Designing a nanobody against a bacterial MoaD/ThiS family protein

The target was a bacterial MoaD/ThiS family protein: MGKVRVKYLNVYSGLAGKKEEFVSFDDRITLKELLDRIMGSRKFRDSVLDQEGKLKPHVWILVNRERVADLARELGDGDTVVFSLPIVGG

The starting nanobody, numbered sequentially along its chain: QVQLVESGGGLVQPGGSLRLSCAASGFAVSDAVMGWYRQAPGKQRELVARFIDDDFIDYADSVKGRFTISGDNAKNTVYLQMNSLKPEDTAVYYCNAVLLDPRNPDRLVAYWGQGTQVTVSS

The predicted pose of the binder on its target:
């Protein structure tokens, strides 16, 4: 049994309706599977994913402070997944 | 209408301290990536500090341990506490905000303040 913390930074807290939540899993969970479980509203989903179900370009997902673009990334117990605006300056 | 207004600059002796403020209007600072940049005469504008939340703060190496960025959501204001100031910290300091374009949420927009002068000199 594992648990992942999801944090919603910047505009994403308003879009998700919460600042954070915890997601439990039995054996394994990928980032893709986590996303499927946290898409609680059409408004949040449409703000994060395009019509093909891919992340929109300006949506950053960080796993333990590292930007991750591969939705097949495996998550572990105690991981923190963060939704953020891009954090690199122009 | 988005506006960023910096204040708190001035003349200070080496080793001194200043606190810069960036008051934001037209958006909530918690919705944006807020930052401080500086530009000395004849040089490119450079990142000083970038604040997303308490867990995601980024500082230029030259200011680590001396400068602290923080936010006050109730006042919609971001601060830069500058301690142990050196002559090389002399620059115009700019507040920056990056947020989703309210007219087109598929785009990012950046806003800049007009800047506040910091001069570190005997």
């Amino acid at each position: 049994m594992g648990k992942v913390r999801v944090k919603y930074l910047n505009v994403y807290s308003g879009l998700a309706g919460k600042k954070e939540e915890f997601v439990s899993f039995d054996d394994r969970i990928t980032l893709k599977e986590l996303l499927d479980r946290i898409m609680g509203s059409r408004k949040f989903r449409d703000s994060v994913l395009d019509q093909e179900g891919k992340l929109k370009p300006h949506v950053w997902i960080l796993v333990n402070r590292e930007r991750v673009a591969d939705l097949a990334r495996e998550l572990g117990d105690g991981d923190t997944v963060v939704f953020s605006l891009p954090i690199v300056g122009g | 209408q988005v506006q960023l207004v910096e204040s708190g600059g001035g003349l200070v002796q080496p080793g001194g301290s200043l606190r810069l403020s960036c008051a934001a209007s037209g958006f909530a600072v918690s919705d944006a990536v807020m930052g401080w940049y500086r530009q000395a005469p004849g040089k490119q504008r450079e990142l000083v500090a970038r604040f997303i939340d308490d867990d995601f703060i980024d500082y230029a190496d030259s200011v680590k341990g001396r400068f602290t960025i923080s936010g006050d959501n109730a006042k919609n204001t971001v601060y830069l506490q500058m301690n142990s100031l050196k002559p090389e910290d002399t620059a115009v300091y700019y507040c920056n905000a990056v947020l989703l374009d309210p007219r087109n949420p598929d785009r990012l927009v950046a806003y800049w303040g007009q800047g506040t002068q910091v001069t570190v000199s005997s």

All structures and binding effects described here were computed, and none were measured.

The first candidate changed L to E at position 100, in the binder's CDR3, where leucine lay against the target's V11 and L85. The predicted consequence was a loss of binding, and the starting design remained the parent. No reliable bound arrangement emerged, probably because a charged carboxylate is costly to bury between two hydrophobic side chains.

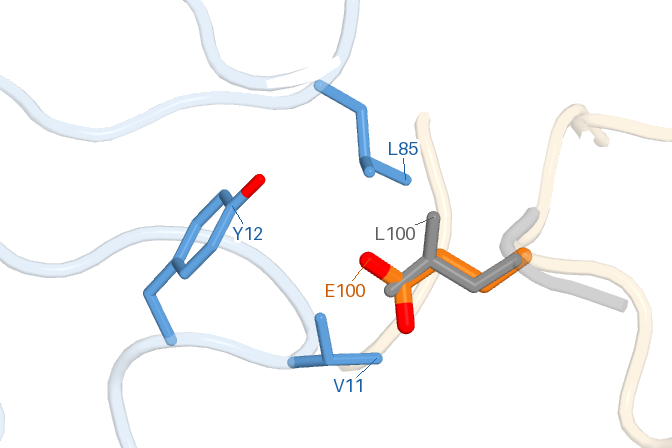
L to E at binder position 100 near target V11, Y12 and L85, with the old side chain gray, the new one orange and target residues blue. The close-ups each come from a single predicted structure, whose polar contacts are dashed; the text counts only contacts that most of the models share.

Next came L to I at neighboring position 99, which only grazed the target's L85. With this substitution, the binder was predicted to bind about as before, so the parent stayed. Isoleucine made the same glancing contact, suggesting that side chain shape mattered little here.

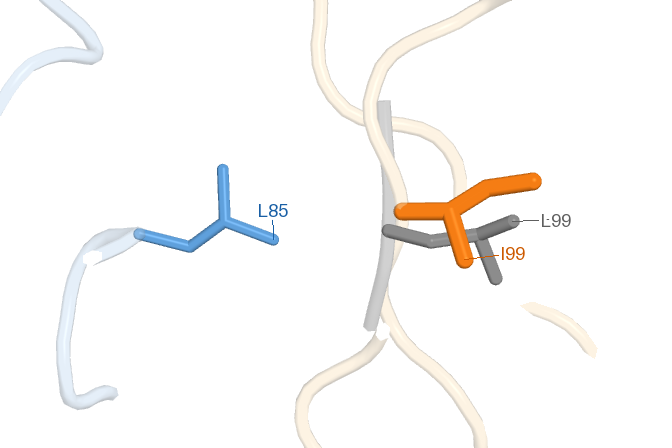
L to I at binder position 99, beside target L85.

In CDR2, R to Y at position 50 replaced an arginine that rested on the target's I87. Predicted binding was preserved, and the substitution was not kept. Tyrosine also rested on I87, though the binder's D53 lost contact with the target's L9. An aromatic ring could apparently stand in for arginine's hydrocarbon stem.

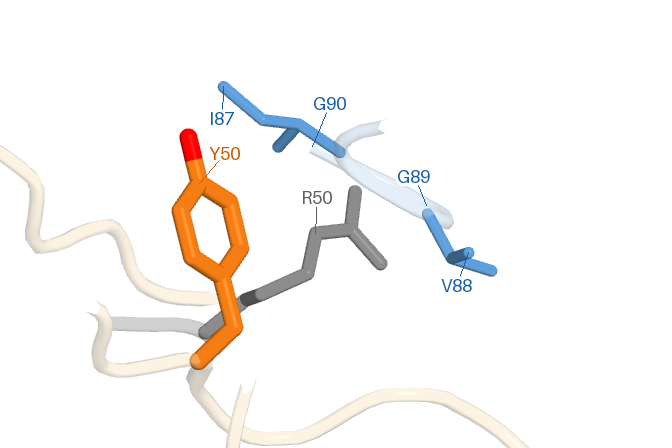
R to Y at binder position 50, with target I87 through G90.

Another candidate combined V to I at position 33 in CDR1, R to W at 50 and L to Q at 108 in CDR3. The old residues touched the target's L85, I87, and H58 and P86, respectively. The modelled complex was likely looser than the parent's, and the set was dropped. It had no dependable docking geometry. Extra bulk at 33 and 50 or the polar amide at 108 could each have been responsible.

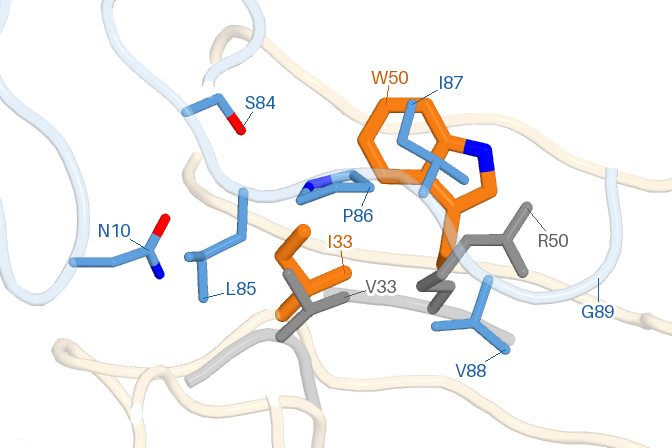
V to I at binder position 33 and R to W at 50, with target N10 and S84 through G89.

I to P at position 52 altered a CDR2 residue that sat against the target's L9 and I87. Introduced into the parent, it produced a predicted gain in binding, and this candidate became the new parent. Proline kept the I87 contact and gave up L9, while a backbone hydrogen bond formed with the target's N10. The binder's D53 lost its salt bridge to the target's K7 in this model. Proline restricts backbone motion, so it may have held the loop in a shape suited to the target.

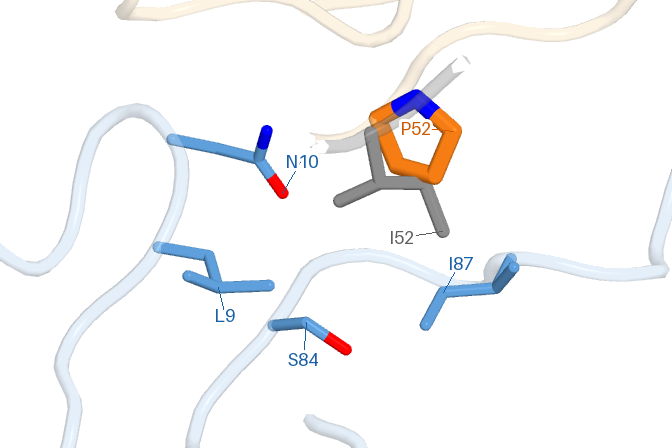
I to P at binder position 52, with target L9, N10, S84 and I87.

The next candidate carried I to P at position 57, D to L at 58 and L to G at 99. The first two, in CDR2, had no lasting contact with the target, and the third brushed its L85. The computed result was a gain in affinity, and all three were carried forward. The binder's L58 now reached the target's I87, P57 stayed clear and G99 still brushed L85, while the binder's F56 left the target's L9. Replacing a charge with a hydrophobic group beside I87 is a plausible explanation, though no substitution was tested alone.

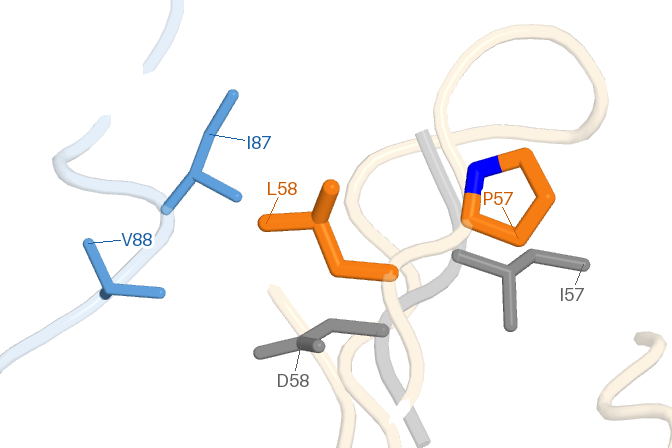
D to L at binder position 58 and I to P at 57, with target I87 and V88.

S to T at position 30 and A to L at 32, both in CDR1, came with P to T at 52. Serine and alanine lightly touched the target's N10, alanine also skimmed L85, and proline held N10 and I87. The predicted effect on complex formation was a large loss, so the parent stood. T30 and L32 both made backbone hydrogen bonds with the target's N10, but T52 merely leaned on it and no longer met I87. The new bonds may not have made up for losing proline's rigidity and contacts.

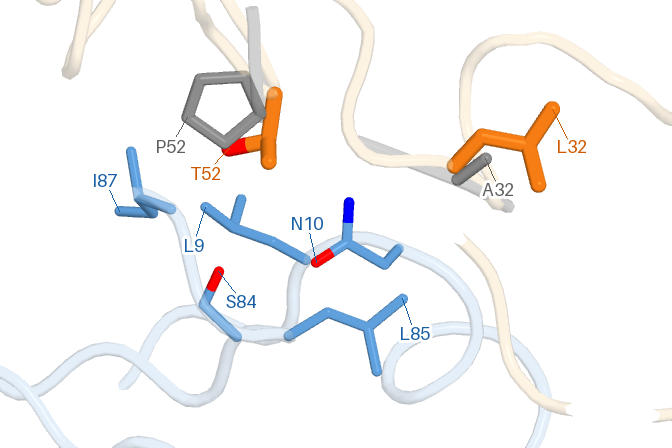
P to T at binder position 52 and A to L at 32, with target L9, N10, S84, L85 and I87.

S to N at position 30 was then paired with R to Y at 50 and D to W at 53. In this parent, S30 grazed the target's N10, R50 hydrogen bonded to the backbone of I87, and D53 touched L9 and again formed a salt bridge with K7. The candidate was predicted to bind far more loosely and was discarded. It could not be placed on the target with confidence. Tyrosine at 50 had been tolerated earlier, which casts suspicion on the bulky, uncharged tryptophan, although the parent had since changed.

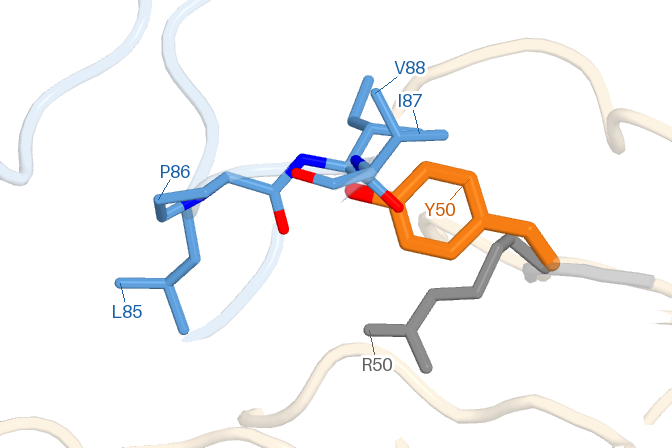
R to Y at binder position 50, laid onto the parent's pose, with target L85 through V88.

A further candidate made A to S at position 32, F to I at 56 and L to W at 100. Alanine skimmed the target's N10 and L85, phenylalanine lay on R65 and V82, and leucine covered V11 and L85. Predicted binding was severely impaired, and nothing was kept. No convincing complex formed. Tryptophan may have been too large for leucine's site, but the other substitutions could have contributed.

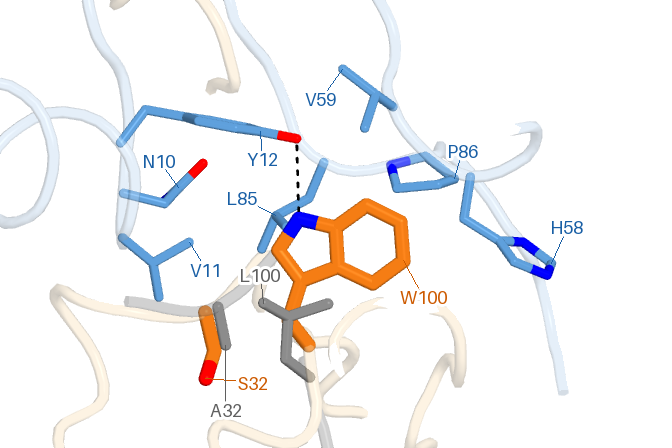
L to W at binder position 100 and A to S at 32, with target residues including N10, V11, L85 and P86.

P to I at position 52 and P to I at 57 restored the original isoleucines, alongside R to L at 107 in CDR3. Of the old residues, only P52 steadily engaged the target, at N10 and I87. This complex was expected to be looser, and the parent was retained. I52 kept both interactions, I57 stayed clear, L107 grazed the target's H58, and the binder's F56 regained the target's L9. These contacts do not explain the decline, which might reflect a more flexible loop.

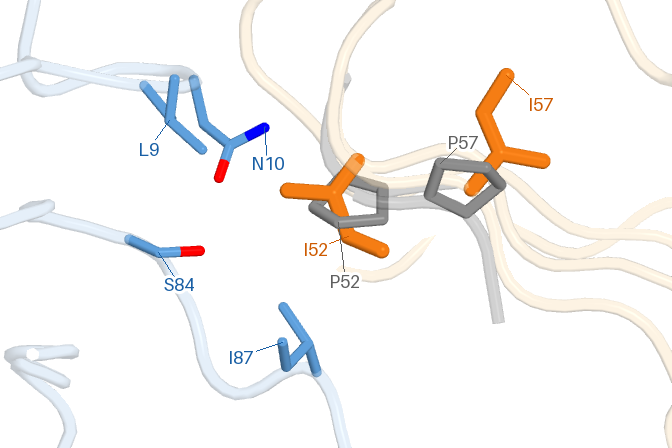
P to I at binder positions 52 and 57, with target L9, N10, S84 and I87.

Within CDR2, P to W at position 52, F to V at 56 and L to P at 58 changed residues that touched the target's N10 and I87, R65 and V82, and I87, respectively. Together they produced a predicted loss in binding and were set aside. Tryptophan spread across the target's L9, L62 and I87 and hydrogen bonded to S84. However, V56 and P58 made no stable contact, and the binder's D55 lost its bonds to the target's K7 and R65. One well-connected residue seemingly could not compensate for the rest of the loop disengaging.

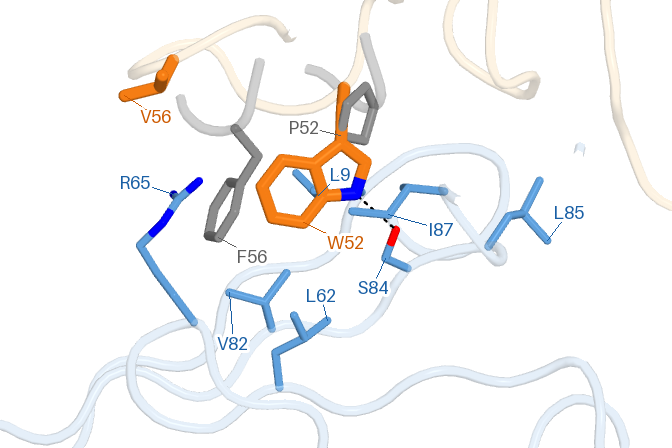
P to W at binder position 52 and F to V at 56, with target residues including L9, L62, R65, S84 and I87.

D to M at position 31, L to F at 58 and D to G at 106 involved all three loops. D31 rested on the target's V11, L58 rested on I87, and D106 formed a salt bridge with K56. The computed affinity fell sharply, leaving the parent in place. Methionine still touched V11, but phenylalanine shifted to the target's G89 and G90, and glycine only brushed its H58. The binder's V33 and V98 took up contact with the target's I87 as P52 lost it. The missing salt bridge and this rearrangement were both plausible costs.

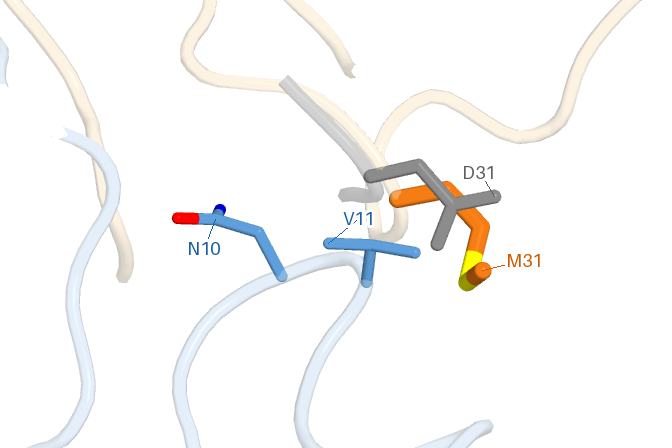
D to M at binder position 31, with target N10 and V11.

The following candidate had S to V at position 30, A to P at 32 and L to F at 108. The first two lay lightly against the target's N10, with A32 also near L85, while L108 sat on H58 and P86. With these substitutions, the binder was predicted to bind much more weakly, and they were not adopted. Its position on the target was uncertain. Proline may have distorted CDR1, or phenylalanine may have crowded leucine's site.

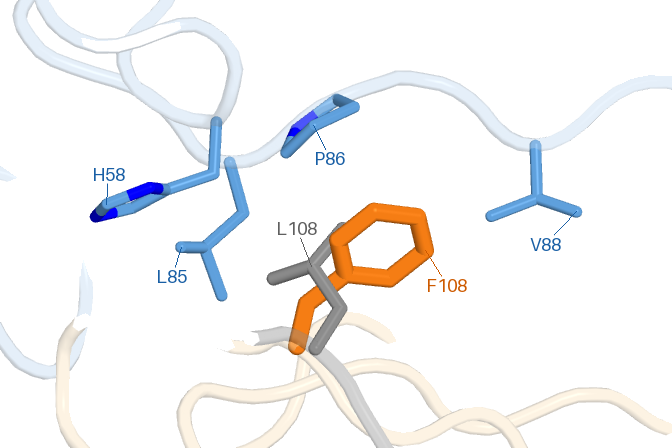
L to F at binder position 108, with target H58, L85, P86 and V88.

Three adjacent CDR2 residues changed next: D to E at position 54, D to S at 55 and F to L at 56. D54 had no regular partner, D55 made a salt bridge with the target's K7 and a backbone hydrogen bond with R65, and F56 lay on R65 and V82. Predicted binding improved, and this became the parent. E54 remained free, serine hydrogen bonded to K7 and kept the R65 bond, and leucine touched only R65. The binder's R50 also settled against the target's I87. Smaller side chains at 55 and 56 may have let the loop seat better, but the credit belongs to the set.

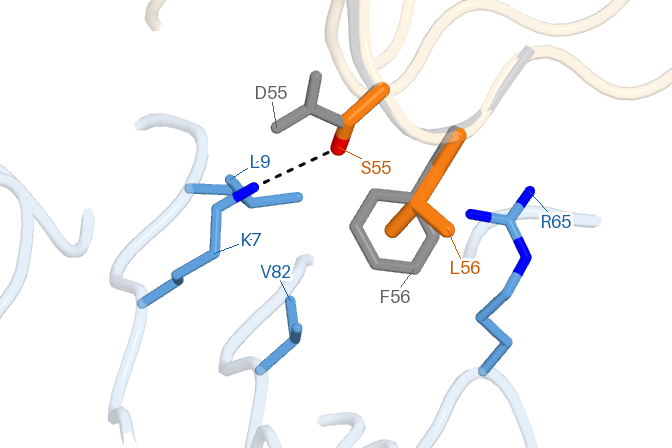
F to L at binder position 56 and D to S at 55, with target K7, L9, R65 and V82.

D to G at position 31 removed a side chain that rested on the target's V11, at a residue that also shared a backbone-to-backbone hydrogen bond with it. The modelled complex was likely far looser, so aspartate stayed. Glycine lost the bond and only skimmed the target's N10, V11 and L85. Its flexibility and lack of a side chain probably left CDR1 poorly anchored.

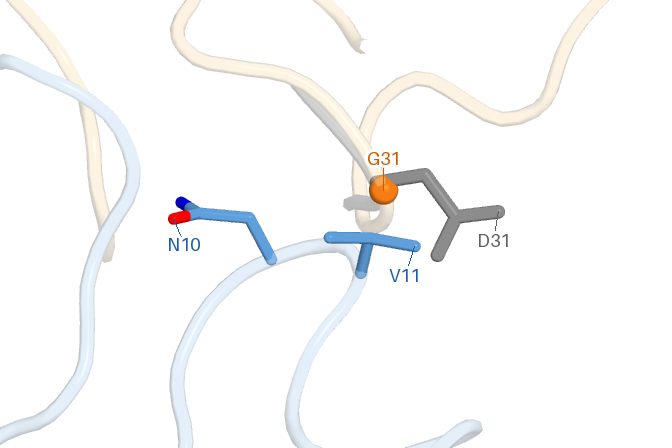
D to G at binder position 31, with target N10 and V11.

P to I at position 52, S to D at 55 and L to F at 56 returned three residues to their starting identities. In the parent, they engaged the target's N10 and I87, K7 and R65, and R65, respectively. They produced a large predicted loss in binding and were rejected. D55 regained the K7 salt bridge, F56 covered L9, R65 and V82, and I52 touched L9 and I87. But position 52 lost its bond to N10, and the binder's R50 no longer lay against I87. Loop placement appeared to matter more than the added contacts.

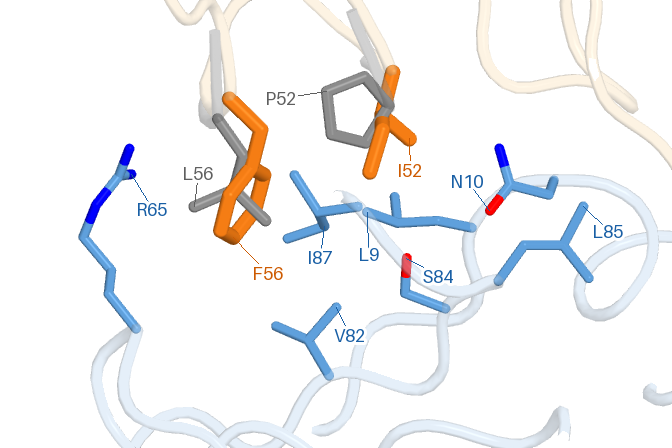
P to I at binder position 52 and L to F at 56, with target residues including L9, N10, R65, V82 and I87.

A to H at position 32, D to E at 53 and L to Y at 56 each enlarged a side chain. A32 made a backbone hydrogen bond with the target's N10, D53 touched L9, and L56 touched R65. The computed outcome was a steep loss in affinity, and the parent was kept. Histidine lost the bond and only grazed N10 and L85. Glutamate stayed on L9 and tyrosine reached both L9 and R65, but the binder's S55 lost its hydrogen bond to the target's K7. The added bulk may have displaced both loops.

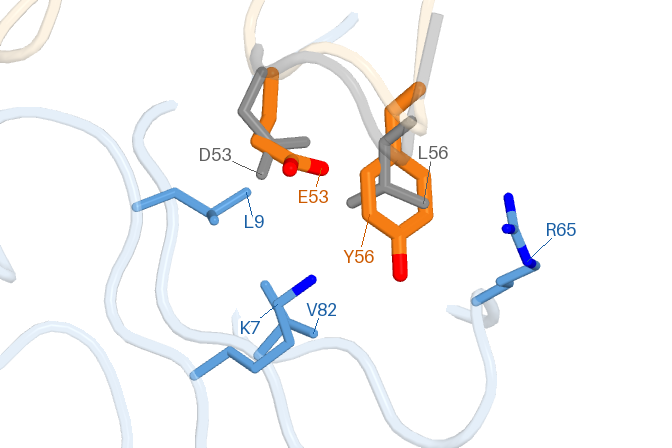
L to Y at binder position 56 and D to E at 53, with target K7, L9, R65 and V82.

The best design overall carried I to P at 52, D to E at 54, D to S at 55, F to L at 56, I to P at 57, D to L at 58 and L to G at 99. It was predicted to bind far better than the starting nanobody, with moderate confidence in the modelled interface.

Its sequence was: QVQLVESGGGLVQPGGSLRLSCAASGFAVSDAVMGWYRQAPGKQRELVARFPDESLPLYADSVKGRFTISGDNAKNTVYLQMNSLKPEDTAVYYCNAVGLDPRNPDRLVAYWGQGTQVTVSS

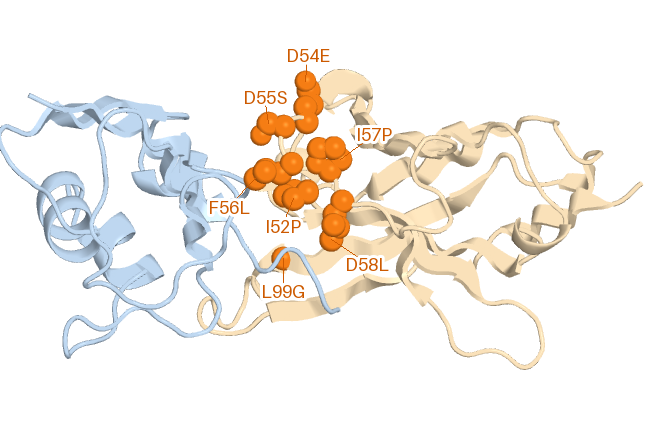
The whole final complex, with the target pale blue, the binder pale orange and side chains that differ from the start as orange spheres.

The predictions favored a binder that covered the target's hydrophobic patches with moderately sized side chains: L100 on V11 and L85, V33 on L85, and L108 on H58 and P86. The target's I87 was met by the binder's R50 and P52. Polar anchors accompanied these contacts, with backbone hydrogen bonds from the binder's D31 to the target's V11 and from A32 and P52 to its N10, plus a salt bridge from the binder's D106 to the target's K56. In CDR2, the predictions favored proline at 52 and, as parts of combined changes, proline at 57, leucine at 58, and the compact S55 and L56 facing the target's K7 and R65, with D53 beside its L9.

The clearest things to avoid were glycine at binder position 31 and a negative charge at 100. Replacing A32 or putting large aromatics at 52, 53, 100 or 108 also went with weaker predicted binding, though only in combination with other substitutions. Extra contacts or a restored salt bridge were not enough when the loops lost their other holds on the target.